# Heavy and light chain changes in an antibody Fv against a Desulfurobacteriaceae protein

The target was the dinitrogenase iron-molybdenum cofactor biosynthesis domain-containing protein from Desulfurobacteriaceae.

Target sequence: MKIAVPVTEDKRETEVTEFGRAPFFAIIEENNVRFVKNPGSEASSGAGVKASQFIINEGVEKVILKKPAGPHASSALEQAGIKVEIREGLKTLNEIF

Starting Fv, numbered sequentially along each chain: VH: QVQLQQSGPRLVRPSQTLSLTCAISGDSVSARLSIWSWIRQSPSRGLEWLGRTLLGTSWKNYYAVSVKSRITVNPDTSRNQFTLQLNSVTPEDTALYYCARGNLELIFLGGLFYWGQGTLVTVSS VL: QSALTQPASVSGSPGQSITISCTGTSSDIGAIDLVSWYQQHPDKAPKVLLYDVSKRASGVSSRFSGSKSGNTASLTISGLQAEDQADYHCSSSASPNELVFGGGTKLTVL

Predicted complex (target, then binder):
């Protein structure tokens, strides 16, 4: 299962952050983690939309968030059949392992 | 080379249900990230999006507020098609009806890359 | 009524550039870069030209370009040709799950 997590830095010890404007996504497949820049992070408008499009195009199956994404992003992820798991209190990427 | 072929009656009486079919060739109605939409066109309202279905984890349907109480869009995987049902029609539902396909992978929610040929439906006694 | 406003008609001569406007609100065109443009010849289904404001669909000439400023999106056709005579429609997201179209613009090539 390919999982995405919005994160602040491109390293394993990173904090989890909000979906739309996160600087990076951590992409987790089985036991491997890679980091990719989020095209939504510097968007003048529609950051959540751009982040969602990127997640869809990456073939992500699930996102793990500390809080819900914005309304357009949430709608896009739902329509694409991407599972959204909300973990209140989630602080760091390492907590997902 | 996706192609959409429409069929259905061209005359429907008021209060009846308008039913149209859109047959798909060159791909599957179950293709991931495909959006299957119905649109209509009339001189007074121009193009009007009616609703869509798509396969995510399960089939998800979204309908325009103006028709959501009367509309159903259904995929039919066994016949590789999708249908429109619009209940309780009135003469104001007279329009040229189109089916169309979008692709979430290429465009977010709005781009309709493939269109059927159109079916003019008249609602009249 | 359509949620997006387009001029009813525009005209131009072969070789000129023309621009068709599509005006919405801060809640649709102004909020999100989800604007598409369609060309429709008489008795034909619409054909997508542009999506995401300015991205050209496959096979669409670079003579077609798109932009957005504030609540207004624009389609520009450069090097106008006779076959560009058609109706042009814009669309945008009115809410996360709903699309709206403009009223359409008839382009006449003189």
């Amino acid at each position: 299962m390919k999982i995405a997590v919005p994160v602040t830095e491109d390293k394993r010890e990173t904090e989890v952050t909000e979906f739309g404007r996160a600087p990076f996504f951590a992409i987790i497949e089985e036991n491997n983690v890679r980091f990719v820049k989020n095209p939504g992070s510097e968007a003048s408008s529609g950051a959540g939309v751009k982040a969602s499009q990127f997640i869809i195009n990456e073939g992500v199956e699930k996102v793990i968030l500390k809080k819900p994404a914005g309304p357009h992003a949430s709608s896009a992820l739902e329509q694409a059949g991407i599972k959204v798991e909300i973990r209140e209190g989630l602080k760091t990427l390492n907590e997902i392992f | 080379q996706v192609q959409l072929q429409q069929s259905g009656p061209r005359l429907v009486r008021p209060s009846q249900t308008l039913s149209l079919t859109c047959a798909i060739s060159g791909d599957s109605v179950s293709a991931r990230l495909s959006i299957w939409s119905w649109i209509r066109q009339s001189p007074s309202r121009g193009l009007e999006w009616l609703g869509r279905t798509l396969l995510g984890t399960s089939w998800k349907n979204y309908y325009a507020v103006s028709v959501k109480s009367r509309i159903t869009v259904n995929p039919d995987t066994s016949r590789n098609q999708f249908t429109l049902q619009l209940n309780s029609v009135t003469p104001e539902d007279t329009a040229l009806y189109y089916c169309a396909r979008g692709n979430l992978e290429l465009i977010f929610l709005g781009g309709l890359f493939y269109w059927g040929q159109g079916t003019l439906v008249t609602v009249s006694s | 009524q359509s949620a997006l406003t387009q001029p009813a008609s525009v005209s131009g001569s072969p070789g000129q550039s023309i621009t068709i406007s599509c005006t919405g609100t801060s809640s649709d065109i102004g909020a999100i870069d989800l604007v598409s443009w369609y060309q429709q010849h008489p008795d034909k289904a619409p054909k997508v030209l542009l999506y995401d404001v300015s991205k050209r669909a496959s096979g669409v000439s670079s003579r077609f370009s798109g932009s957005k400023s504030g609540n207004t999106a624009s389609l520009t056709i450069s090097g106008l040709q006779a076959e560009d005579q058609a109706d042009y429609h814009c669309s945008s997201s009115a809410s996360p799950n709903e699309l709206v179209f403009g009223g359409g613009t008839k382009l006449t090539v003189l």

Every structure and binding outcome here came from computation, not experiment.

## Light I32T

Light I32T likely made the Fv a looser binder than the starting design, which remained the running best. The change put a smaller, more polar side chain in CDR-L1. Neither version could be placed reliably on the target, so contacts could not explain the decline.

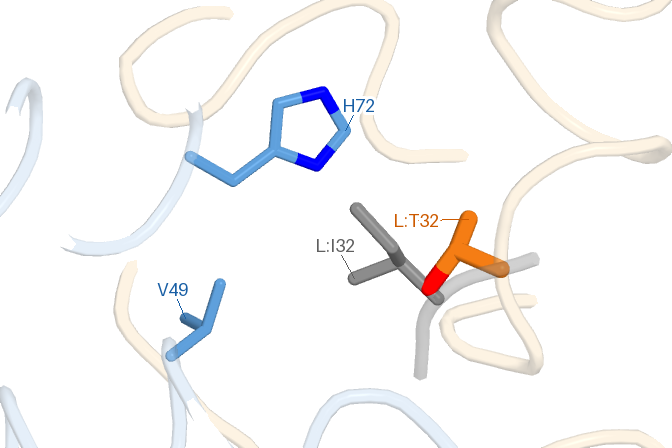
Light I32T near target Val49 and His72, with the old side chain in gray, the new one in orange and target residues in blue. Each close-up shows one of several predicted models, with close polar atoms joined by dashes; some don't hold up in repeat predictions, and the text doesn't count them.

## Light S95L

With light S95L, binding was expected to decrease, and serine stayed. Leucine replaced a small hydroxyl side chain in CDR-L3 with a bulky hydrocarbon. The binding geometry was uncertain before and after, leaving the cause open.

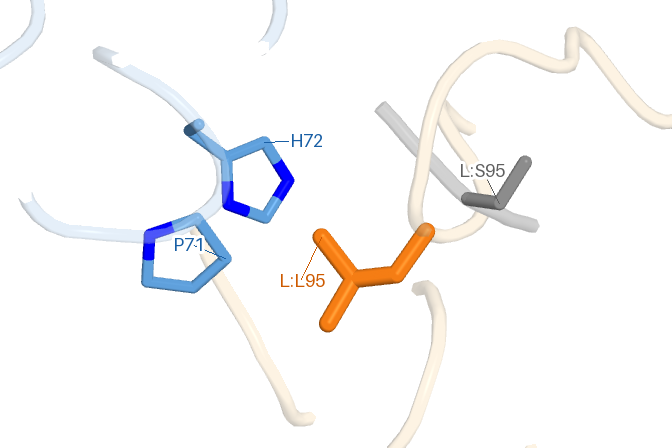
Light S95L near target Pro71 and His72, with the old binder laid onto the new pose.

## Light P96W

For light P96W, the predicted direction of binding was downward, and proline was retained. Proline restricts the backbone, whereas tryptophan allows more motion and needs far more room. Either difference might have disturbed CDR-L3, but there was no dependable pose to check.

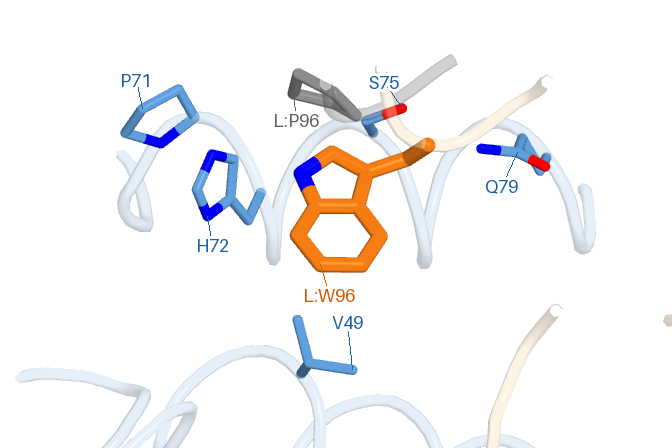
Light P96W with target Val49, Pro71, His72, Ser75 and Gln79.

## Heavy L109F

Heavy L109F had a roughly neutral influence on modelled binding and was not kept. The new CDR-H3 ring rested against target Gln79, whereas the leucine version had no reliable placement. A definable contact was therefore not enough to improve the design.

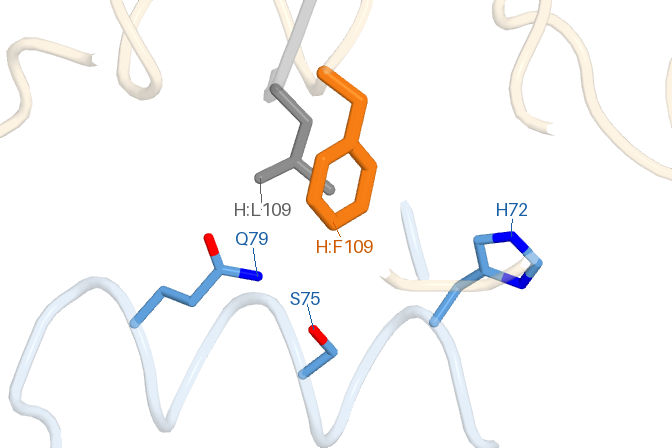
Heavy L109F with target His72, Ser75 and Gln79.

## Heavy R32M

The computed call for heavy R32M was a loss, so the starting design was still the running best. Methionine kept a long side chain in CDR-H1 but removed arginine's charge and hydrogen-bond donors. With both poses uncertain, no particular contact could be blamed.

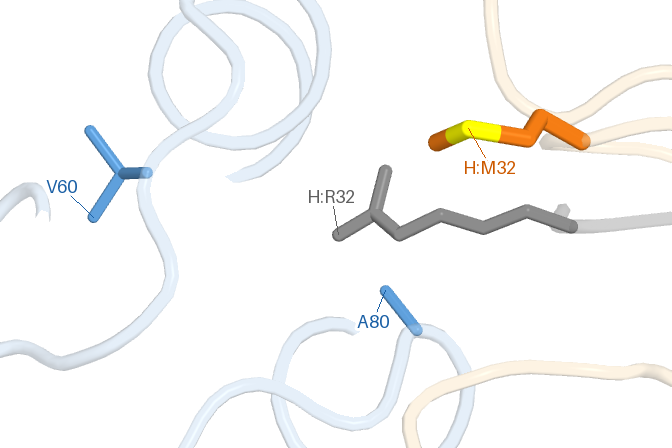
Heavy R32M near target Val60 and Ala80.

## Heavy L54V

Heavy L54V was predicted to make a tighter binder, and it became the running best. The previously uncertain complex now had a defined pose, with heavy Val54 in CDR-H2 lying against target Gln79. Valine is shorter than leucine and branches closer to the backbone, which may have let the loop fit more closely against this target helix.

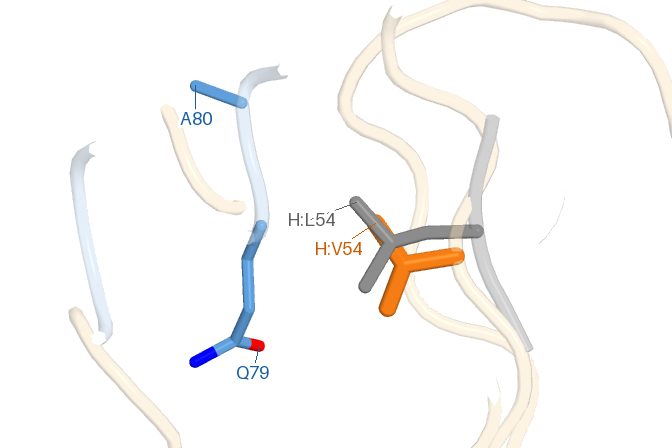
Heavy L54V beside target Gln79 and Ala80.

## Heavy F108W

With heavy F108W, binding was expected to stay about level, and phenylalanine remained. Heavy Phe108 in CDR-H3 touched target Val49, His72 and Ala76, while tryptophan kept only the Ala76 contact. This largely nonpolar patch seemed to tolerate a bigger ring without rewarding it.

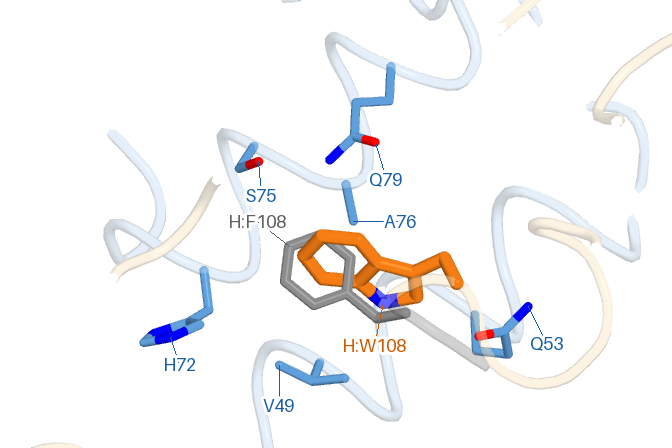
Heavy F108W among target Val49, Gln53, His72, Ser75, Ala76 and Gln79.

## Heavy R32H

Heavy R32H moved predicted binding in no clear direction and was set aside. Arginine had only grazed target Ala80, and histidine made no lasting contact. Elsewhere, light Ala31 gained a backbone-to-backbone hydrogen bond with target Gly46. In this pose, there was apparently little to lose at heavy position 32.

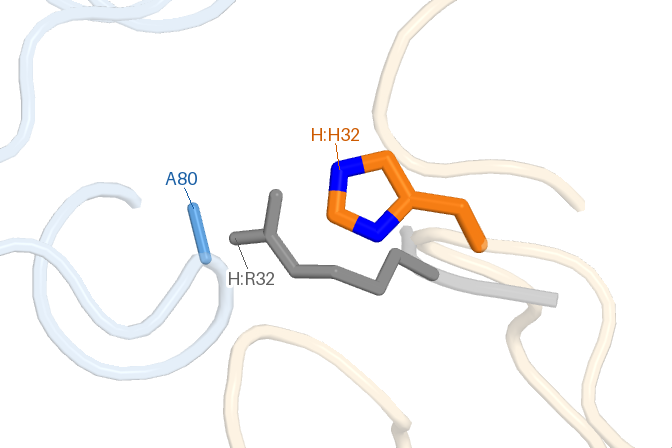
Heavy R32H near target Ala80.

## Heavy L33M

Heavy L33M was about neutral for computed binding, so leucine stayed. In CDR-H1, heavy Leu33 lay against target Ile56 and Ala80, but the more flexible methionine met only Ala80. Meanwhile, light Ala31 formed a backbone hydrogen bond with target Gly46, light Ile32 settled against that glycine, and light Lys68 hydrogen-bonded to target Ser45. These gains may have offset the lost packing.

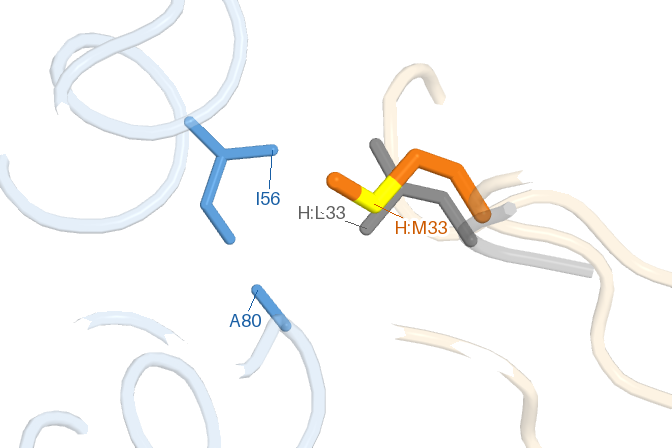
Heavy L33M with target Ile56 and Ala80.

## Heavy R52K

The predicted call for heavy R52K was essentially no change, and arginine was kept. Both positively charged side chains hydrogen-bonded from CDR-H2 to target Gln79, as suits two donors facing an amide. Light Asn97 also gained a hydrogen bond to that glutamine, without evident benefit.

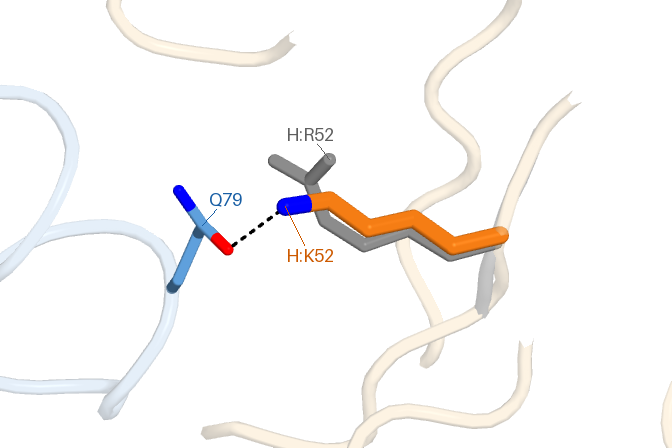
Heavy R52K beside target Gln79.

## Light S93R

Light S93R likely made the Fv a far looser binder and was rejected. Light Ser93 in CDR-L3 had hydrogen-bonded to target His72, but with arginine the Fv no longer had a reliable pose. A long, charged side chain probably could not fit where the small hydroxyl had approached the histidine.

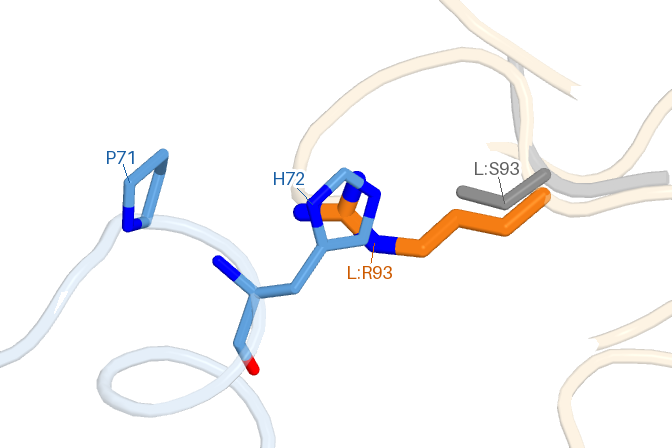
Light S93R near target Pro71 and His72, with the variant laid onto the earlier design's pose.

## Light P96N

With light P96N, binding was expected to fall, and the running best still carried only heavy L54V. Light Pro96 had nestled against target Pro71 and His72 while its backbone hydrogen-bonded to target Ser75. Asparagine left the pose uncertain. Since tryptophan had also fared worse here, proline's compact, rigid ring may have provided both the fit and the loop shape.

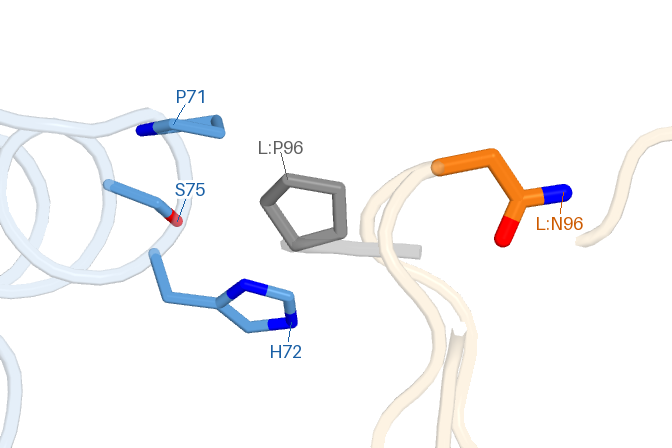
Light P96N near target Pro71, His72 and Ser75, with the variant laid onto the earlier design's pose.

## Heavy E105K

For heavy E105K, predicted binding moved upward, and the change joined heavy L54V in the running best. The backbone of heavy Glu105 in CDR-H3 had hydrogen-bonded to target Gln53, and with lysine it reached target Asn57 as well. The charge reversed, yet no salt bridge appeared at this position. Lysine may instead have helped indirectly, through loop positioning or broader electrostatics.

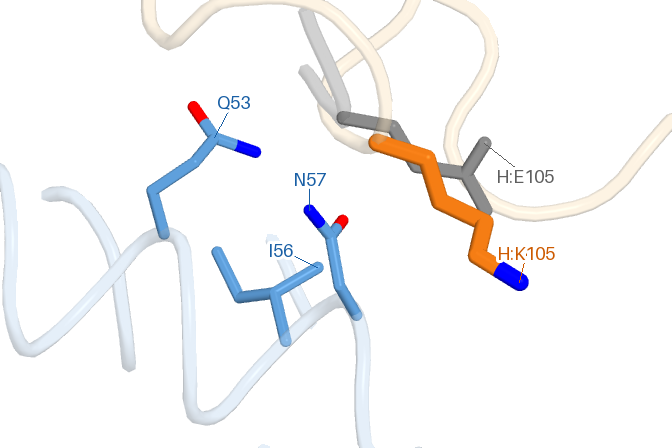
Heavy E105K with target Gln53, Ile56 and Asn57.

## Heavy K105L

Heavy K105L disfavored modelled binding, so lysine stayed. Leucine lay against target Ile56 and Asn57, but the position lost its backbone hydrogen bonds, and heavy Leu104 and Phe108 lost theirs to target Gln53. New bonds from heavy Arg32 to the target Ala80 backbone and from light Ser93 to target His72 did not make up the difference. The backbone network seemed to matter more than added hydrophobic contact.

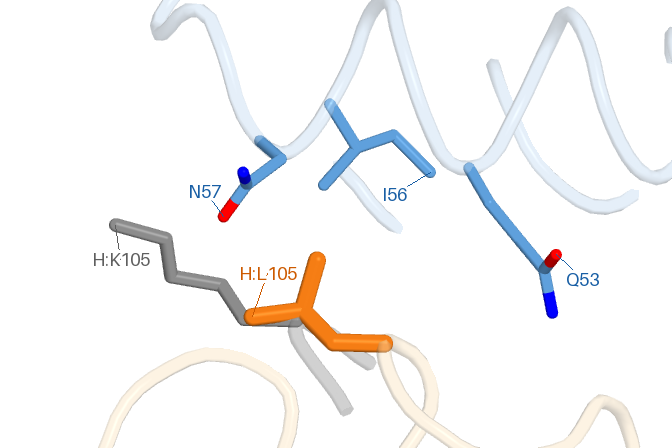
Heavy K105L with target Gln53, Ile56 and Asn57.

## Light N97D

The computed call for light N97D was little or no change, and asparagine remained. The similarly shaped aspartate preserved the CDR-L3 hydrogen bond to target Ser75 despite its negative charge. Light Ser93 gained a bond to target His72 while heavy Tyr62 lost one to target Glu78, possibly an even trade.

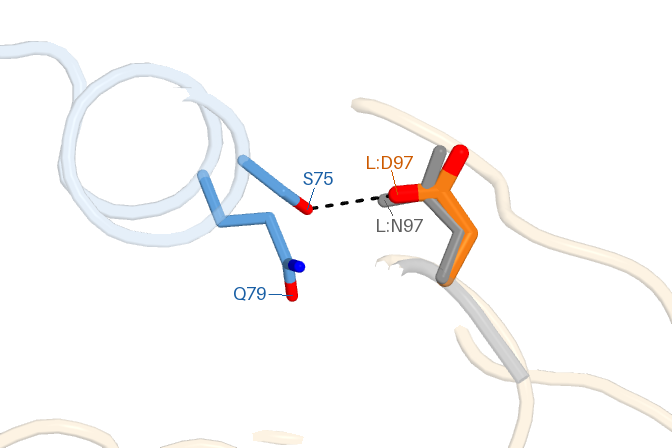
Light N97D near target Ser75 and Gln79.

## Heavy I107S

Heavy I107S was predicted to make a tighter binder and was carried into the running best. Both isoleucine and serine only brushed target Gln53, so direct contact did not explain the gain. Elsewhere, heavy Phe108 regained its packing against target His72, and light Ser93 its hydrogen bond to the same residue. A smaller, polar side chain may have let CDR-H3 and its neighbors settle better.

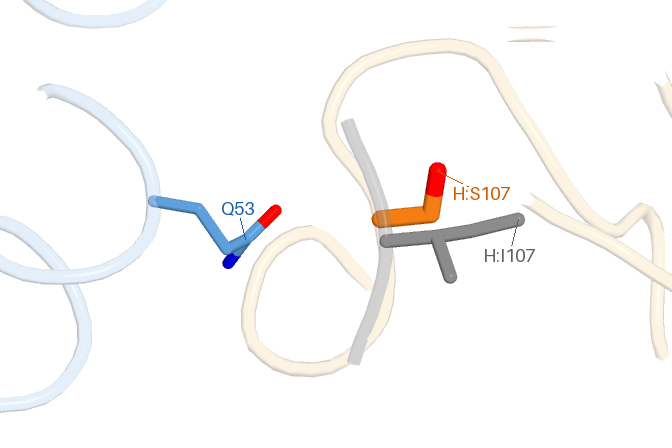
Heavy I107S near target Gln53.

## Heavy R52L

With heavy R52L, binding was expected to stay about level, and the change was not adopted. Leucine gave up arginine's hydrogen bond to target Gln79 and scarcely reached that residue, but light Asn97 bonded to it instead. Heavy Leu104 gained contact with target Ile56, while light Pro96 lost its backbone bond to target Ser75. Because lysine had also been tolerated, arginine seemed replaceable here.

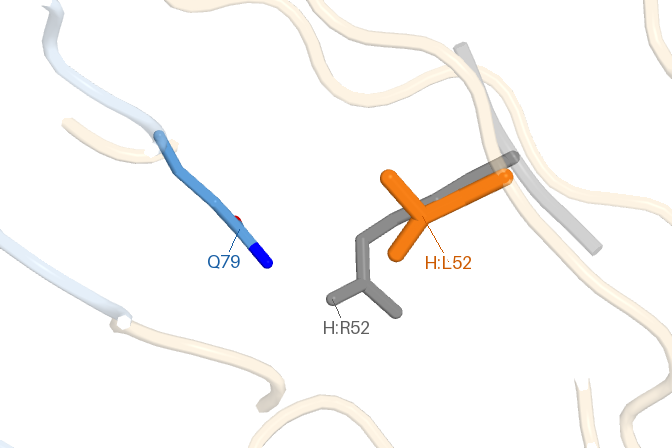
Heavy R52L beside target Gln79.

## Heavy L54V + E105K + I107S

The best design overall combined heavy L54V + E105K + I107S with an unchanged light chain. Its predicted binding was far better than that of the starting design, and its interface was modelled with confidence.

Final sequence: VH: QVQLQQSGPRLVRPSQTLSLTCAISGDSVSARLSIWSWIRQSPSRGLEWLGRTVLGTSWKNYYAVSVKSRITVNPDTSRNQFTLQLNSVTPEDTALYYCARGNLKLSFLGGLFYWGQGTLVTVSS VL: QSALTQPASVSGSPGQSITISCTGTSSDIGAIDLVSWYQQHPDKAPKVLLYDVSKRASGVSSRFSGSKSGNTASLTISGLQAEDQADYHCSSSASPNELVFGGGTKLTVL

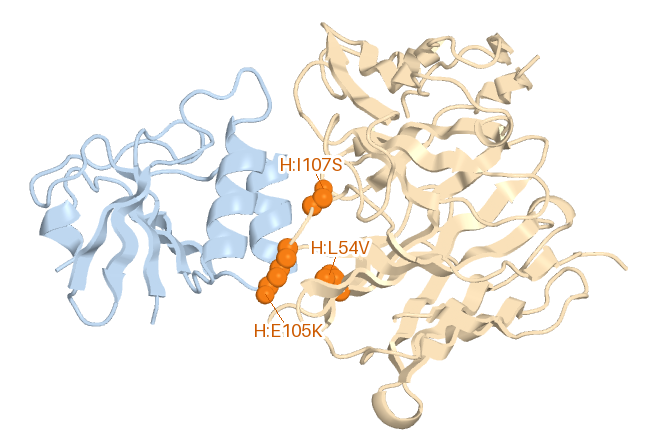
The whole final complex, with the target in pale blue, the binder in pale orange and the side chains of heavy L54V + E105K + I107S as orange spheres.

## What this target wanted from a binder

The predictions favored a CDR-H3 whose backbone met the target's helical amides: heavy Leu104, Lys105 and Phe108 all bonded to target Gln53, and heavy Lys105 also to target Asn57. The aromatic heavy Phe108 lay across target Val49, His72, Ser75, Ala76 and Gln79. Lysine was preferred at heavy position 105, and a small, polar serine at heavy 107.

Around target Glu78 to Ala80, the models favored compact hydrophobic packing from heavy Val54, alongside heavy Leu33 and Leu104. Heavy Arg32, Arg52 and framework Tyr62 added hydrogen bonds, although each arginine had a tolerated substitute.

On the light chain, the preferred residues near target Pro71, His72 and Ser75 were a small hydroxyl at position 93, proline at 96, and asparagine or aspartate at 97. Light Asp33 formed a salt bridge with target Lys50 and, with light Ala31 and Lys68, held the target loop at Ser45 and Gly46, though no variant changed those light residues.

The predictions argued most strongly against arginine at light 93. They also disfavored replacing light Pro96, trading CDR-H3 backbone bonds for leucine packing at heavy 105 and, in the starting design, light I32T, light S95L and heavy R32M. Overall, they favored side chains that preserved the loops' fit and backbone hydrogen bonds over extra bulk.